Interviewer: What surface of the target does the binder cover?

Designer: The binder, a nanobody, lies across a helical stretch and the neighbouring strands of an antibiotic biosynthesis monooxygenase from Sphingobacteriaceae, where charged side chains mix with nonpolar ones. All structures and effects on binding here come from computation, not experiment.

Interviewer: The target sequence is: MMIRLVKMEFEEDKVALFSSIFEKVKPMILKMDGCVDVNLHQDIKNSNIFFTISHWENEAALNVYRDSELFIKTWKKVKPLFKNKAEAWSLSS

The starting nanobody is: DVQLVESGGGLVQPGGSLRLSCAASGDISGVYRFGWYRQAPGKQRELVATISSSGALFYADSVKGRFTISRDNAKNTVYLQMNSLRPEDTAVYYCNADAETSRGTELDYWGQGTLVTVSS

Predicted complex (target, then binder):
């Protein structure tokens, strides 16, 4: 079991667009083999900062997702909305 | 930083072939995906093909069976072999690299593009 944490900081006028994108893609991510869950969290203090926290059975499952059309197209759509570069961690659980 | 330089674009007749090259230089250790995108006049940039560091391939439906992406790791060069070219393949083709640093920063690199014109 592993945890994937992604920090994203958006331009303020892009927050709603990102939230909408995540709502649409969450069910599709959950259908990926080895995806246990994926949730979006908004920073209380800085509302343009979001974290996704996802749990995967193993790193191989995460890597299959990251190689998928779903990930490639979603990431391409989301990256232009960033105010700052995204950061990500793969953590033991 | 990563630098990407495309080459191999040009004018070709319908049904012809062309091979694009993307030479990658700099610190490519964190690159996990190379890709080719294209942008036709008045249109949005669209994904054409990708190759991941594990060798996983993706192709847009419009190019499946006609285009092949490949990588020469010794030369740090990514290729797009384009066969059976059609007028609708006319676009500026961009090389792209997605990278993640050892500290988790997600980075995005683009070349300046190479023009492909398919016309009789």
């Amino acid at each position: 079991m592993m945890i994937r944490l992604v920090k994203m900081e958006f331009e303020e006028d892009k927050v709603a667009l990102f939230s909408s994108i995540f709502e649409k893609v969450k069910p599709m991510i959950l259908k990926m083999d080895g995806c246990v869950d994926v949730n979006l969290h908004q920073d209380i203090k800085n509302s343009n900062i979001f974290f996704t926290i996802s749990h995967w059975e193993n790193e191989a499952a995460l890597n299959v997702y990251r190689d998928s059309e779903l990930f490639i197209k979603t990431w391409k759509k989301v990256k232009p909305l960033f105010k700052n570069k995204a950061e990500a961690w793969s953590l033991s659980s | 930083d990563v630098q990407l330089v495309e080459s191999g674009g040009g004018l070709v007749q319908p049904g012809g072939s062309l091979r694009l090259s993307c030479a990658a230089s700099g610190d490519i250790s964190g690159v996990y995906r190379f890709g080719w995108y294209r942008q036709a006049p008045g249109k949005q940039r669209e994904l054409v093909a990708t190759i991941s560091s594990s060798g996983a391939l993706f192709y847009a439906d419009s190019v499946k069976g006609r285009f092949t992406i490949s990588r020469d790791n010794a030369k740090n060069t990514v290729y797009l072999q384009m066969n059976s070219l059609r007028p609708e393949d006319t676009a500026v083709y961009y090389c792209n690299a997605d990278a993640e640093t050892s500290r988790g920063t997600e980075l995005d690199y683009w070349g300046q593009g190479t023009l492909v014109t398919v016309s009789s």

Numbering runs sequentially along each chain, not by an antibody scheme. Each candidate is built on the best design so far, the baseline, and compared with it. What happens with the binder mutation Phe58Ser?

Designer: Phe58, in the CDR2 loop, rests against the target's Glu69. Serine is predicted to bind far more weakly. It makes no lasting contact, and binder Ala56 leaves target Asp67, although binder Tyr32 gains a hydrogen bond to Arg66. The ring probably supplies packing that serine cannot.

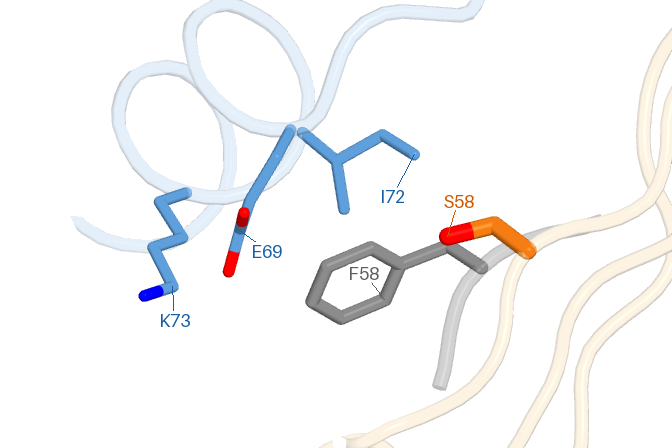
Phe58Ser beside Glu69, Ile72 and Lys73, with the old side chain gray, the new one orange and target residues blue. Dashes in these pictures mark polar contacts in a single prediction; the description keeps to bonds found in a majority of the models.

Interviewer: What about Asp98Glu, in CDR3?

Designer: Asp98 forms a salt bridge with target Lys79. Predicted affinity increases, so Glu98 joins the baseline. The bridge persists, perhaps more comfortably with the longer side chain. Elsewhere, binder Phe58 gains contact with Ile72, while binder Glu106 loses its bridge to Arg66.

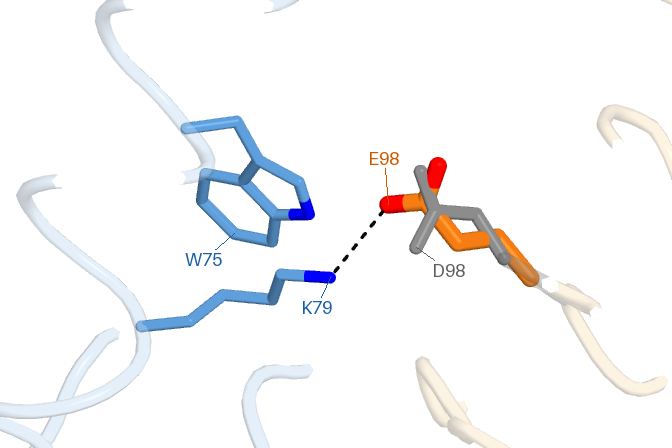
Asp98Glu with the target's Trp75 and Lys79.

Interviewer: And Tyr32Leu, in CDR1?

Designer: Tyr32 lies against target Arg66. Computed binding goes down sharply. Leucine only grazes that arginine, binder Arg33 leaves Ile72, and binder Glu106 trades its Arg4 bridge and Ala86 packing for a hydrogen bond to Trp75. The flat ring may help seat both loops.

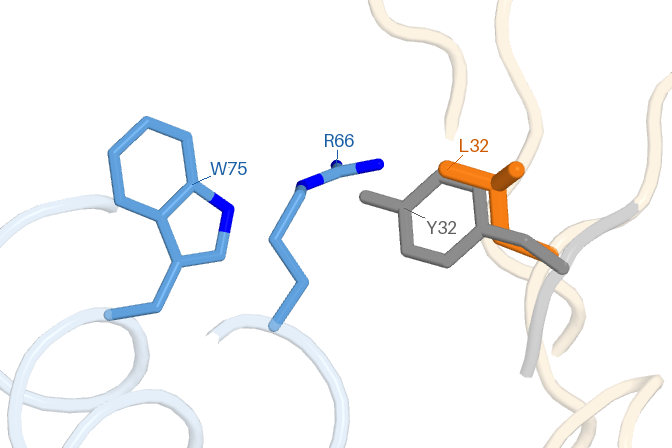
Tyr32Leu near target residues Arg66 and Trp75.

Interviewer: How does Thr50Met fare?

Designer: Thr50, in CDR2, just brushes target Ile72. Methionine is predicted to bind worse. It does settle against Ile72, and binder Glu106 regains its Arg66 bridge, but the nanobody's framework Tyr37 loses Lys76. The added bulk may displace neighbouring packing.

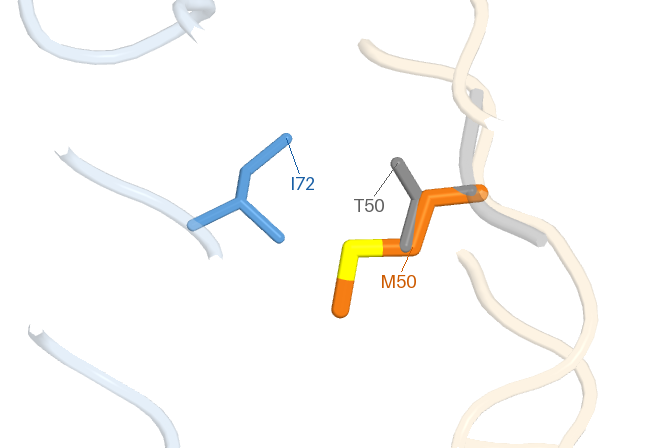
Thr50Met beside the target's Ile72.

Interviewer: What does Leu107Ile do?

Designer: Leu107, in CDR3, leans on target Lys85. Computed binding is essentially unchanged, and leucine stays. Isoleucine scarcely reaches Lys85, while binder Glu106 recovers its Arg66 bridge, so the changes may offset each other.

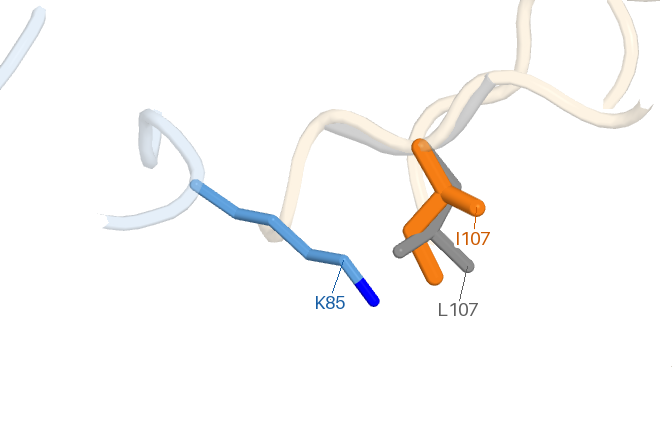
Leu107Ile next to the target's Lys85.

Interviewer: Suppose Tyr32Trp, Ser54Lys and Glu98Leu come together?

Designer: In the baseline, these residues respectively touch target Arg66, hydrogen-bond to Asp67 and pair with Lys79. The combination is predicted to diminish binding greatly. No reliable pose emerges. Leucine cannot form a salt bridge, but the blame cannot be assigned to one mutation.

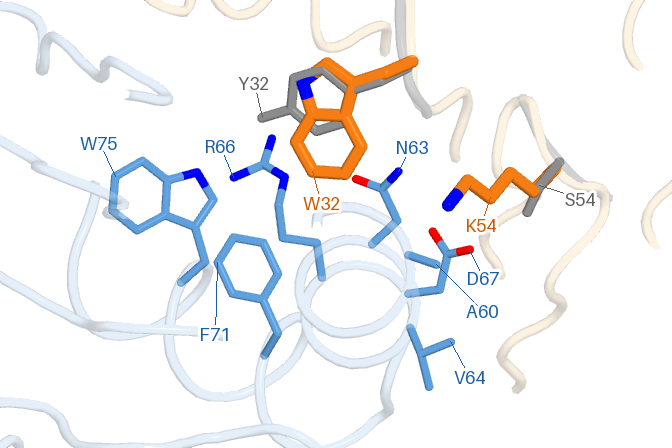
Tyr32Trp and Ser54Lys laid onto the baseline pose, near target Arg66, Asp67 and Trp75.

Interviewer: What about Gly104Tyr?

Designer: This CDR3 glycine shares a backbone hydrogen bond with target Ala88. Predicted affinity decreases. Tyrosine keeps the bond and adds packing against Ala88 and Trp89, so the contacts don't explain the loss. Possibly the loop needs glycine's flexibility.

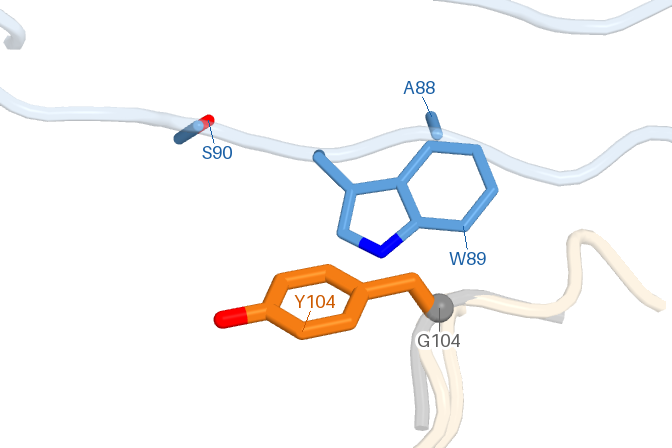
Gly104Tyr alongside target Ala88, Trp89 and Ser90.

Interviewer: And Glu106Tyr, in the same loop?

Designer: Glu106 bridges to target Arg4, touches Trp75 and Ala86, and bonds backbone to backbone with Ala86. This candidate is predicted to bind more weakly. Tyrosine replaces the bridge with a hydrogen bond and also reaches Glu87 and Ala88, but binder Asp108 loses packing against Lys79. The ring may be too bulky here.

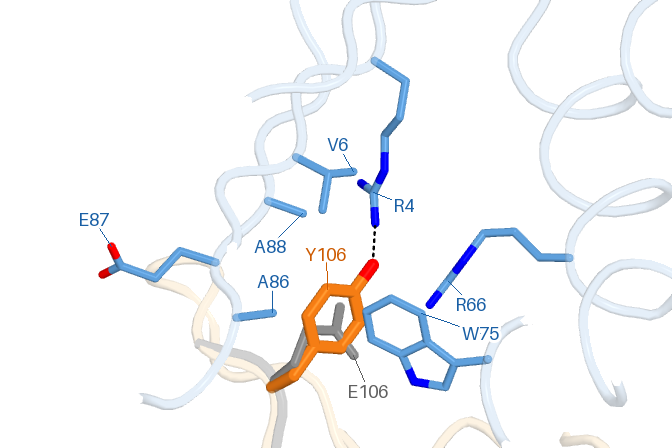
Glu106Tyr among target Arg4, Trp75, Ala86, Glu87 and Ala88.

Interviewer: What comes of Ser52Thr?

Designer: Ser52, in CDR2, hydrogen-bonds to target Asp67. Computed binding goes down steeply. Threonine touches Asp67 without that bond, while binder Arg33 picks up Phe71. The extra methyl group probably keeps the hydroxyl from lining up.

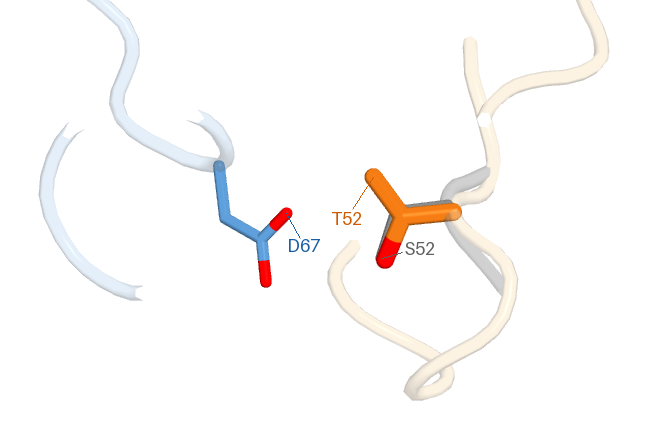
Ser52Thr facing the target's Asp67.

Interviewer: And Ser52Asp?

Designer: Starting from the same hydrogen bond to Asp67, this is predicted to bind far worse. Its pose is uncertain, but placing one carboxylate beside another plausibly causes repulsion.

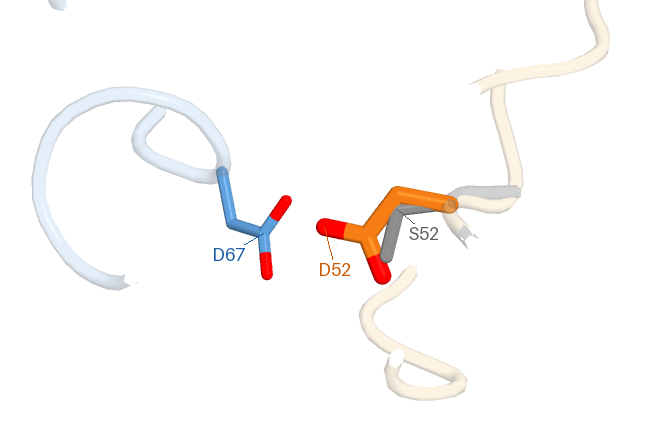
Ser52Asp overlaid on the baseline pose beside target Asp67.

Interviewer: How about Arg33Leu, Glu98Arg and Glu106Asp together?

Designer: Arg33, in CDR1, bonds to the backbone of target Arg66, pairs with Asp67 and touches Ile72. Glu98 and Glu106 bridge to Lys79 and Arg4. Predicted affinity decreases greatly, with no dependable pose. Losing Arg33's polar contacts or putting a positive charge near Lys79 could each contribute.

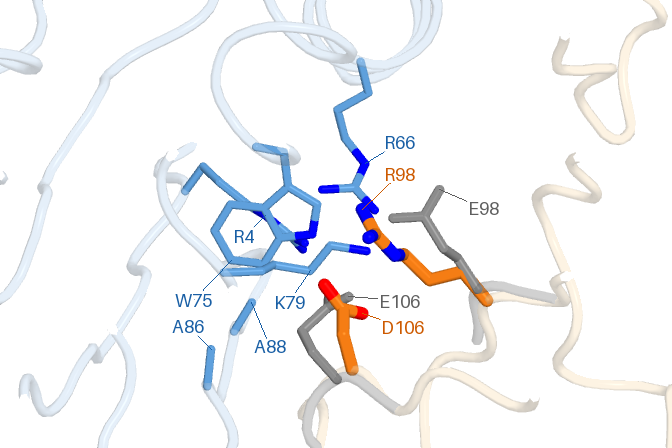
Glu106Asp and Glu98Arg placed on the baseline pose, with target Arg4, Trp75 and Lys79.

Interviewer: What happens with Ser54Arg?

Designer: Ser54, in CDR2, offers a hydrogen bond to target Asp67. Arginine is predicted to boost binding and is carried forward. It forms a salt bridge with Asp67 and lies against Asn63, which apparently outweighs sitting near the like charge of target Arg66.

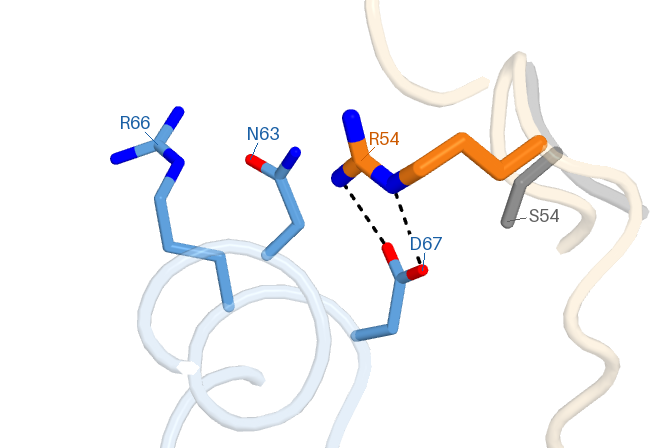
Ser54Arg with target Asn63, Arg66 and Asp67.

Interviewer: And Tyr32Ile?

Designer: In this baseline, Tyr32 only skims target Arg66 and Trp75. Computed binding goes down. Isoleucine keeps a faint touch on Arg66, while the binder loses Tyr37's packing against Lys76, Asp108's against Lys79, and Glu106's bridge to Arg4. As with leucine, removing the ring seems to unsettle contacts elsewhere.

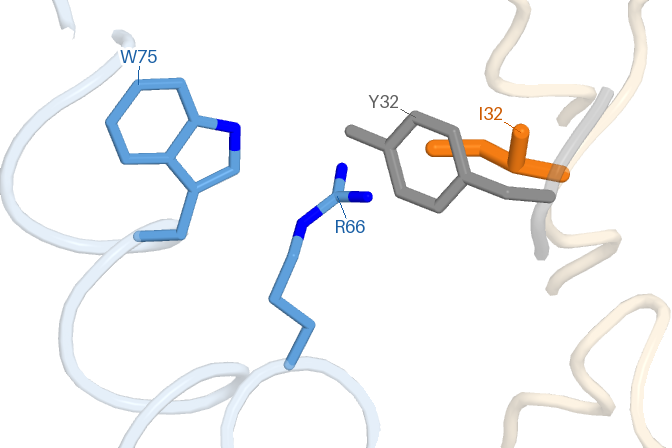
Tyr32Ile beside target Arg66 and Trp75.

Interviewer: What about Ser53Pro, Ala99Val and Glu106Leu?

Designer: Ser53 in CDR2 and Ala99 in CDR3 have no steady target partner, while Glu106 engages Arg4, Trp75 and Ala86. This candidate is predicted to bind more tightly, and all three mutations enter the baseline. Leu106 gives up the Arg4 bridge, keeps the backbone bond and nestles against Trp75, Ala86 and Ala88. Binder Tyr32 gains a hydrogen bond to Trp75, and Arg33 loses its Asp67 bridge. Leucine may suit this nonpolar patch, and Pro53 and Val99, still without steady contacts, may shape the loops, but their contributions cannot be separated.

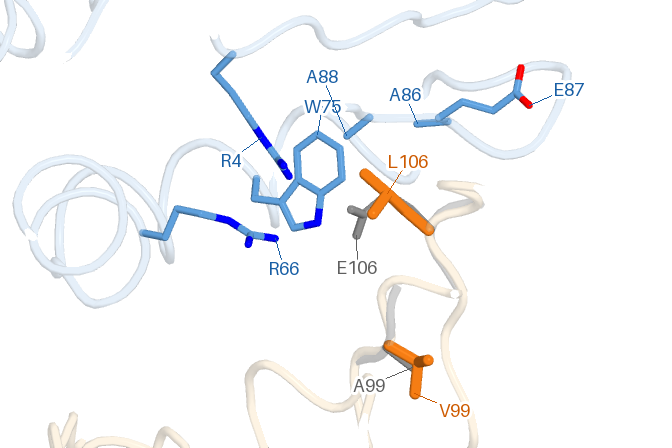
Glu106Leu and Ala99Val with target Arg4, Trp75, Ala86 and Ala88.

Interviewer: How does Glu100Tyr fare?

Designer: Glu100, in CDR3, forms salt bridges with target Arg4 and Arg66. Tyrosine is predicted to bind much worse. It touches Ala88 instead, and the binder loses Leu106's contact with Ala88, Tyr32's bond to Trp75 and Arg33's packing against Phe71. The large ring probably crowds its neighbours.

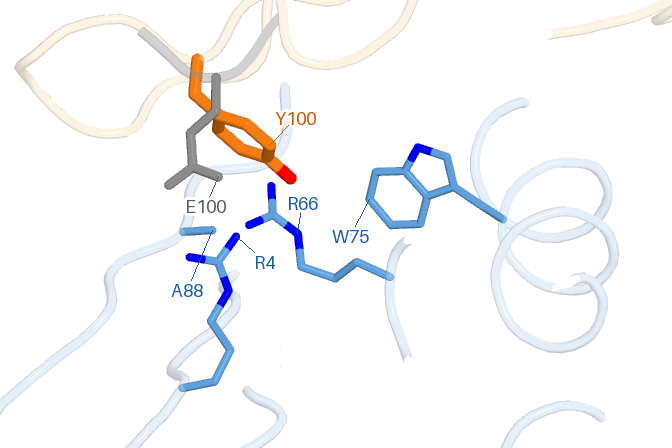
Glu100Tyr amid target Arg4, Arg66, Trp75 and Ala88.

Interviewer: And Ser52Lys, Ala56Asp and Thr105Lys?

Designer: Ser52 and Ala56 in CDR2 both meet target Asp67, and Thr105 in CDR3 rests on Lys85. Predicted affinity decreases sharply, leaving no trustworthy pose. Crowding at position 52, or like charges beside Asp67 and Lys85, might be responsible.

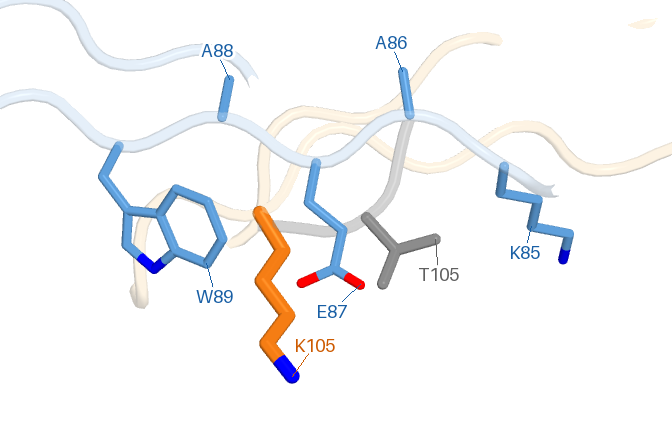
Thr105Lys along the target stretch from Lys85 to Trp89.

Interviewer: What of Glu100Tyr with Thr105Asn and Asp108Gln?

Designer: Glu100 pairs with the two target arginines, Thr105 touches Lys85, and Asp108, also in CDR3, bridges to Lys79. Computed binding goes far down, and the new contacts cannot be placed reliably. Glu100Tyr is costly alone, so this says little about the other two.

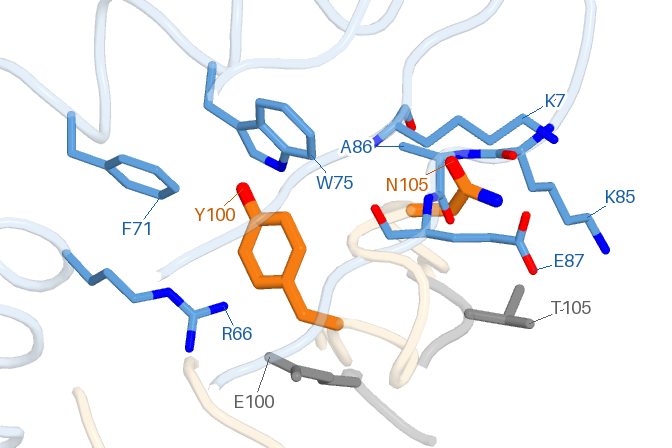
Glu100Tyr and Thr105Asn superposed on the baseline pose, near target Arg66, Trp75 and Lys85.

Interviewer: And Thr50Val, Gly104Tyr and Leu106Tyr?

Designer: Thr50 grazes target Ile72, Gly104 bonds to Ala88's backbone, and Leu106 covers Trp75, Ala86 and Ala88. The set is predicted to diminish binding severely. Val50 meets Ile72, Tyr104 reaches Trp89, and Tyr106 hydrogen-bonds to Arg4, with both backbone bonds intact. These contacts don't account for the drop, though each tyrosine is also unfavorable alone on an earlier baseline.

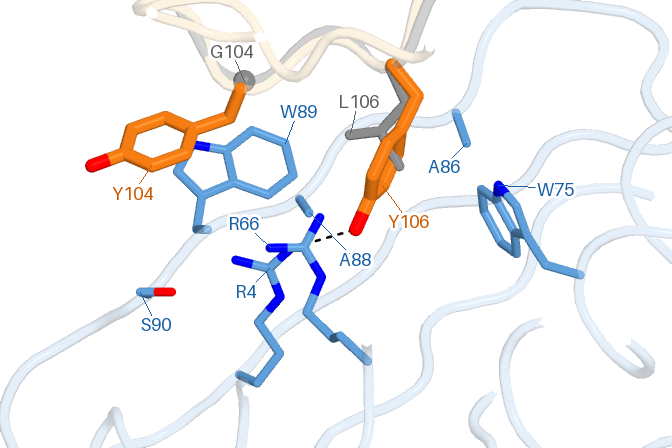
Leu106Tyr and Gly104Tyr with target Arg4, Trp75, Ala88 and Trp89.

Interviewer: What does Glu100Gly do?

Designer: It removes the side chain that bridges to target Arg4 and Arg66. Predicted affinity holds about level, and Glu100 stays. Glycine has no stable contact, but binder Arg103 gains a backbone hydrogen bond to Trp89, and Leu106 reaches Glu87. These may compensate, which suggests that tyrosine's problem here is bulk more than lost charge.

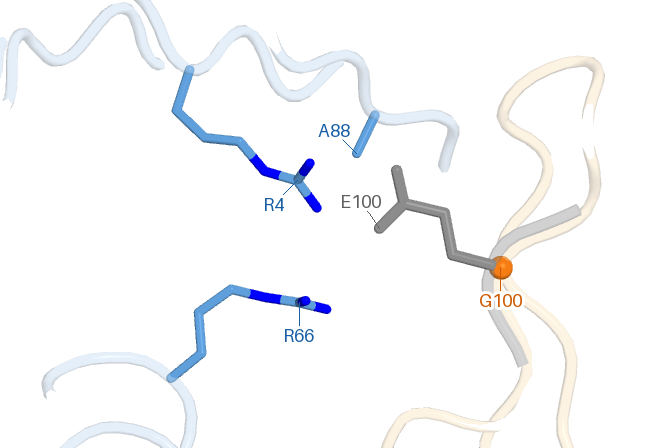
Glu100Gly near target Arg4, Arg66 and Ala88.

Interviewer: Which design comes out best overall?

Designer: The one carrying Ser53Pro, Ser54Arg, Asp98Glu, Ala99Val and Glu106Leu. It is predicted to bind far more tightly than the start, with a confidently modelled interface. Its sequence is: DVQLVESGGGLVQPGGSLRLSCAASGDISGVYRFGWYRQAPGKQRELVATISPRGALFYADSVKGRFTISRDNAKNTVYLQMNSLRPEDTAVYYCNAEVETSRGTLLDYWGQGTLVTVSS

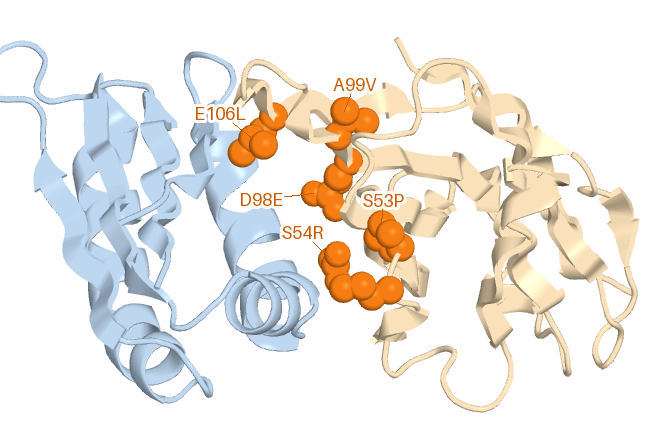
The final complex, with the target pale blue, the binder pale orange and side chains that differ from the start as orange spheres.

Interviewer: So what does this target want from a binder?

Designer: Around target Asp67, the predictions favor a small hydrogen-bonding serine at binder position 52 and arginine at 54. Target Lys79 is met by acids at 98 and 108, with glutamate preferred to aspartate at 98. Along the helical surface, they favor the aromatic Tyr32 against Arg66 and Trp75, and Phe58 against Glu69, Ile72 and Lys73, while binder Arg33 holds Arg66's backbone.

At the strand edge, binder Gly104 and Leu106 make backbone bonds to Ala88 and Ala86. A medium-sized nonpolar side chain appears to suit 106, although that evidence comes from a combined change.

The predictions argue against tyrosine at 100, 104 or 106, threonine or aspartate at 52, methionine at 50, and removing the rings at 32 or 58. On this surface, extra contact from a larger side chain often comes with weaker predicted binding, so fit seems to matter more than size.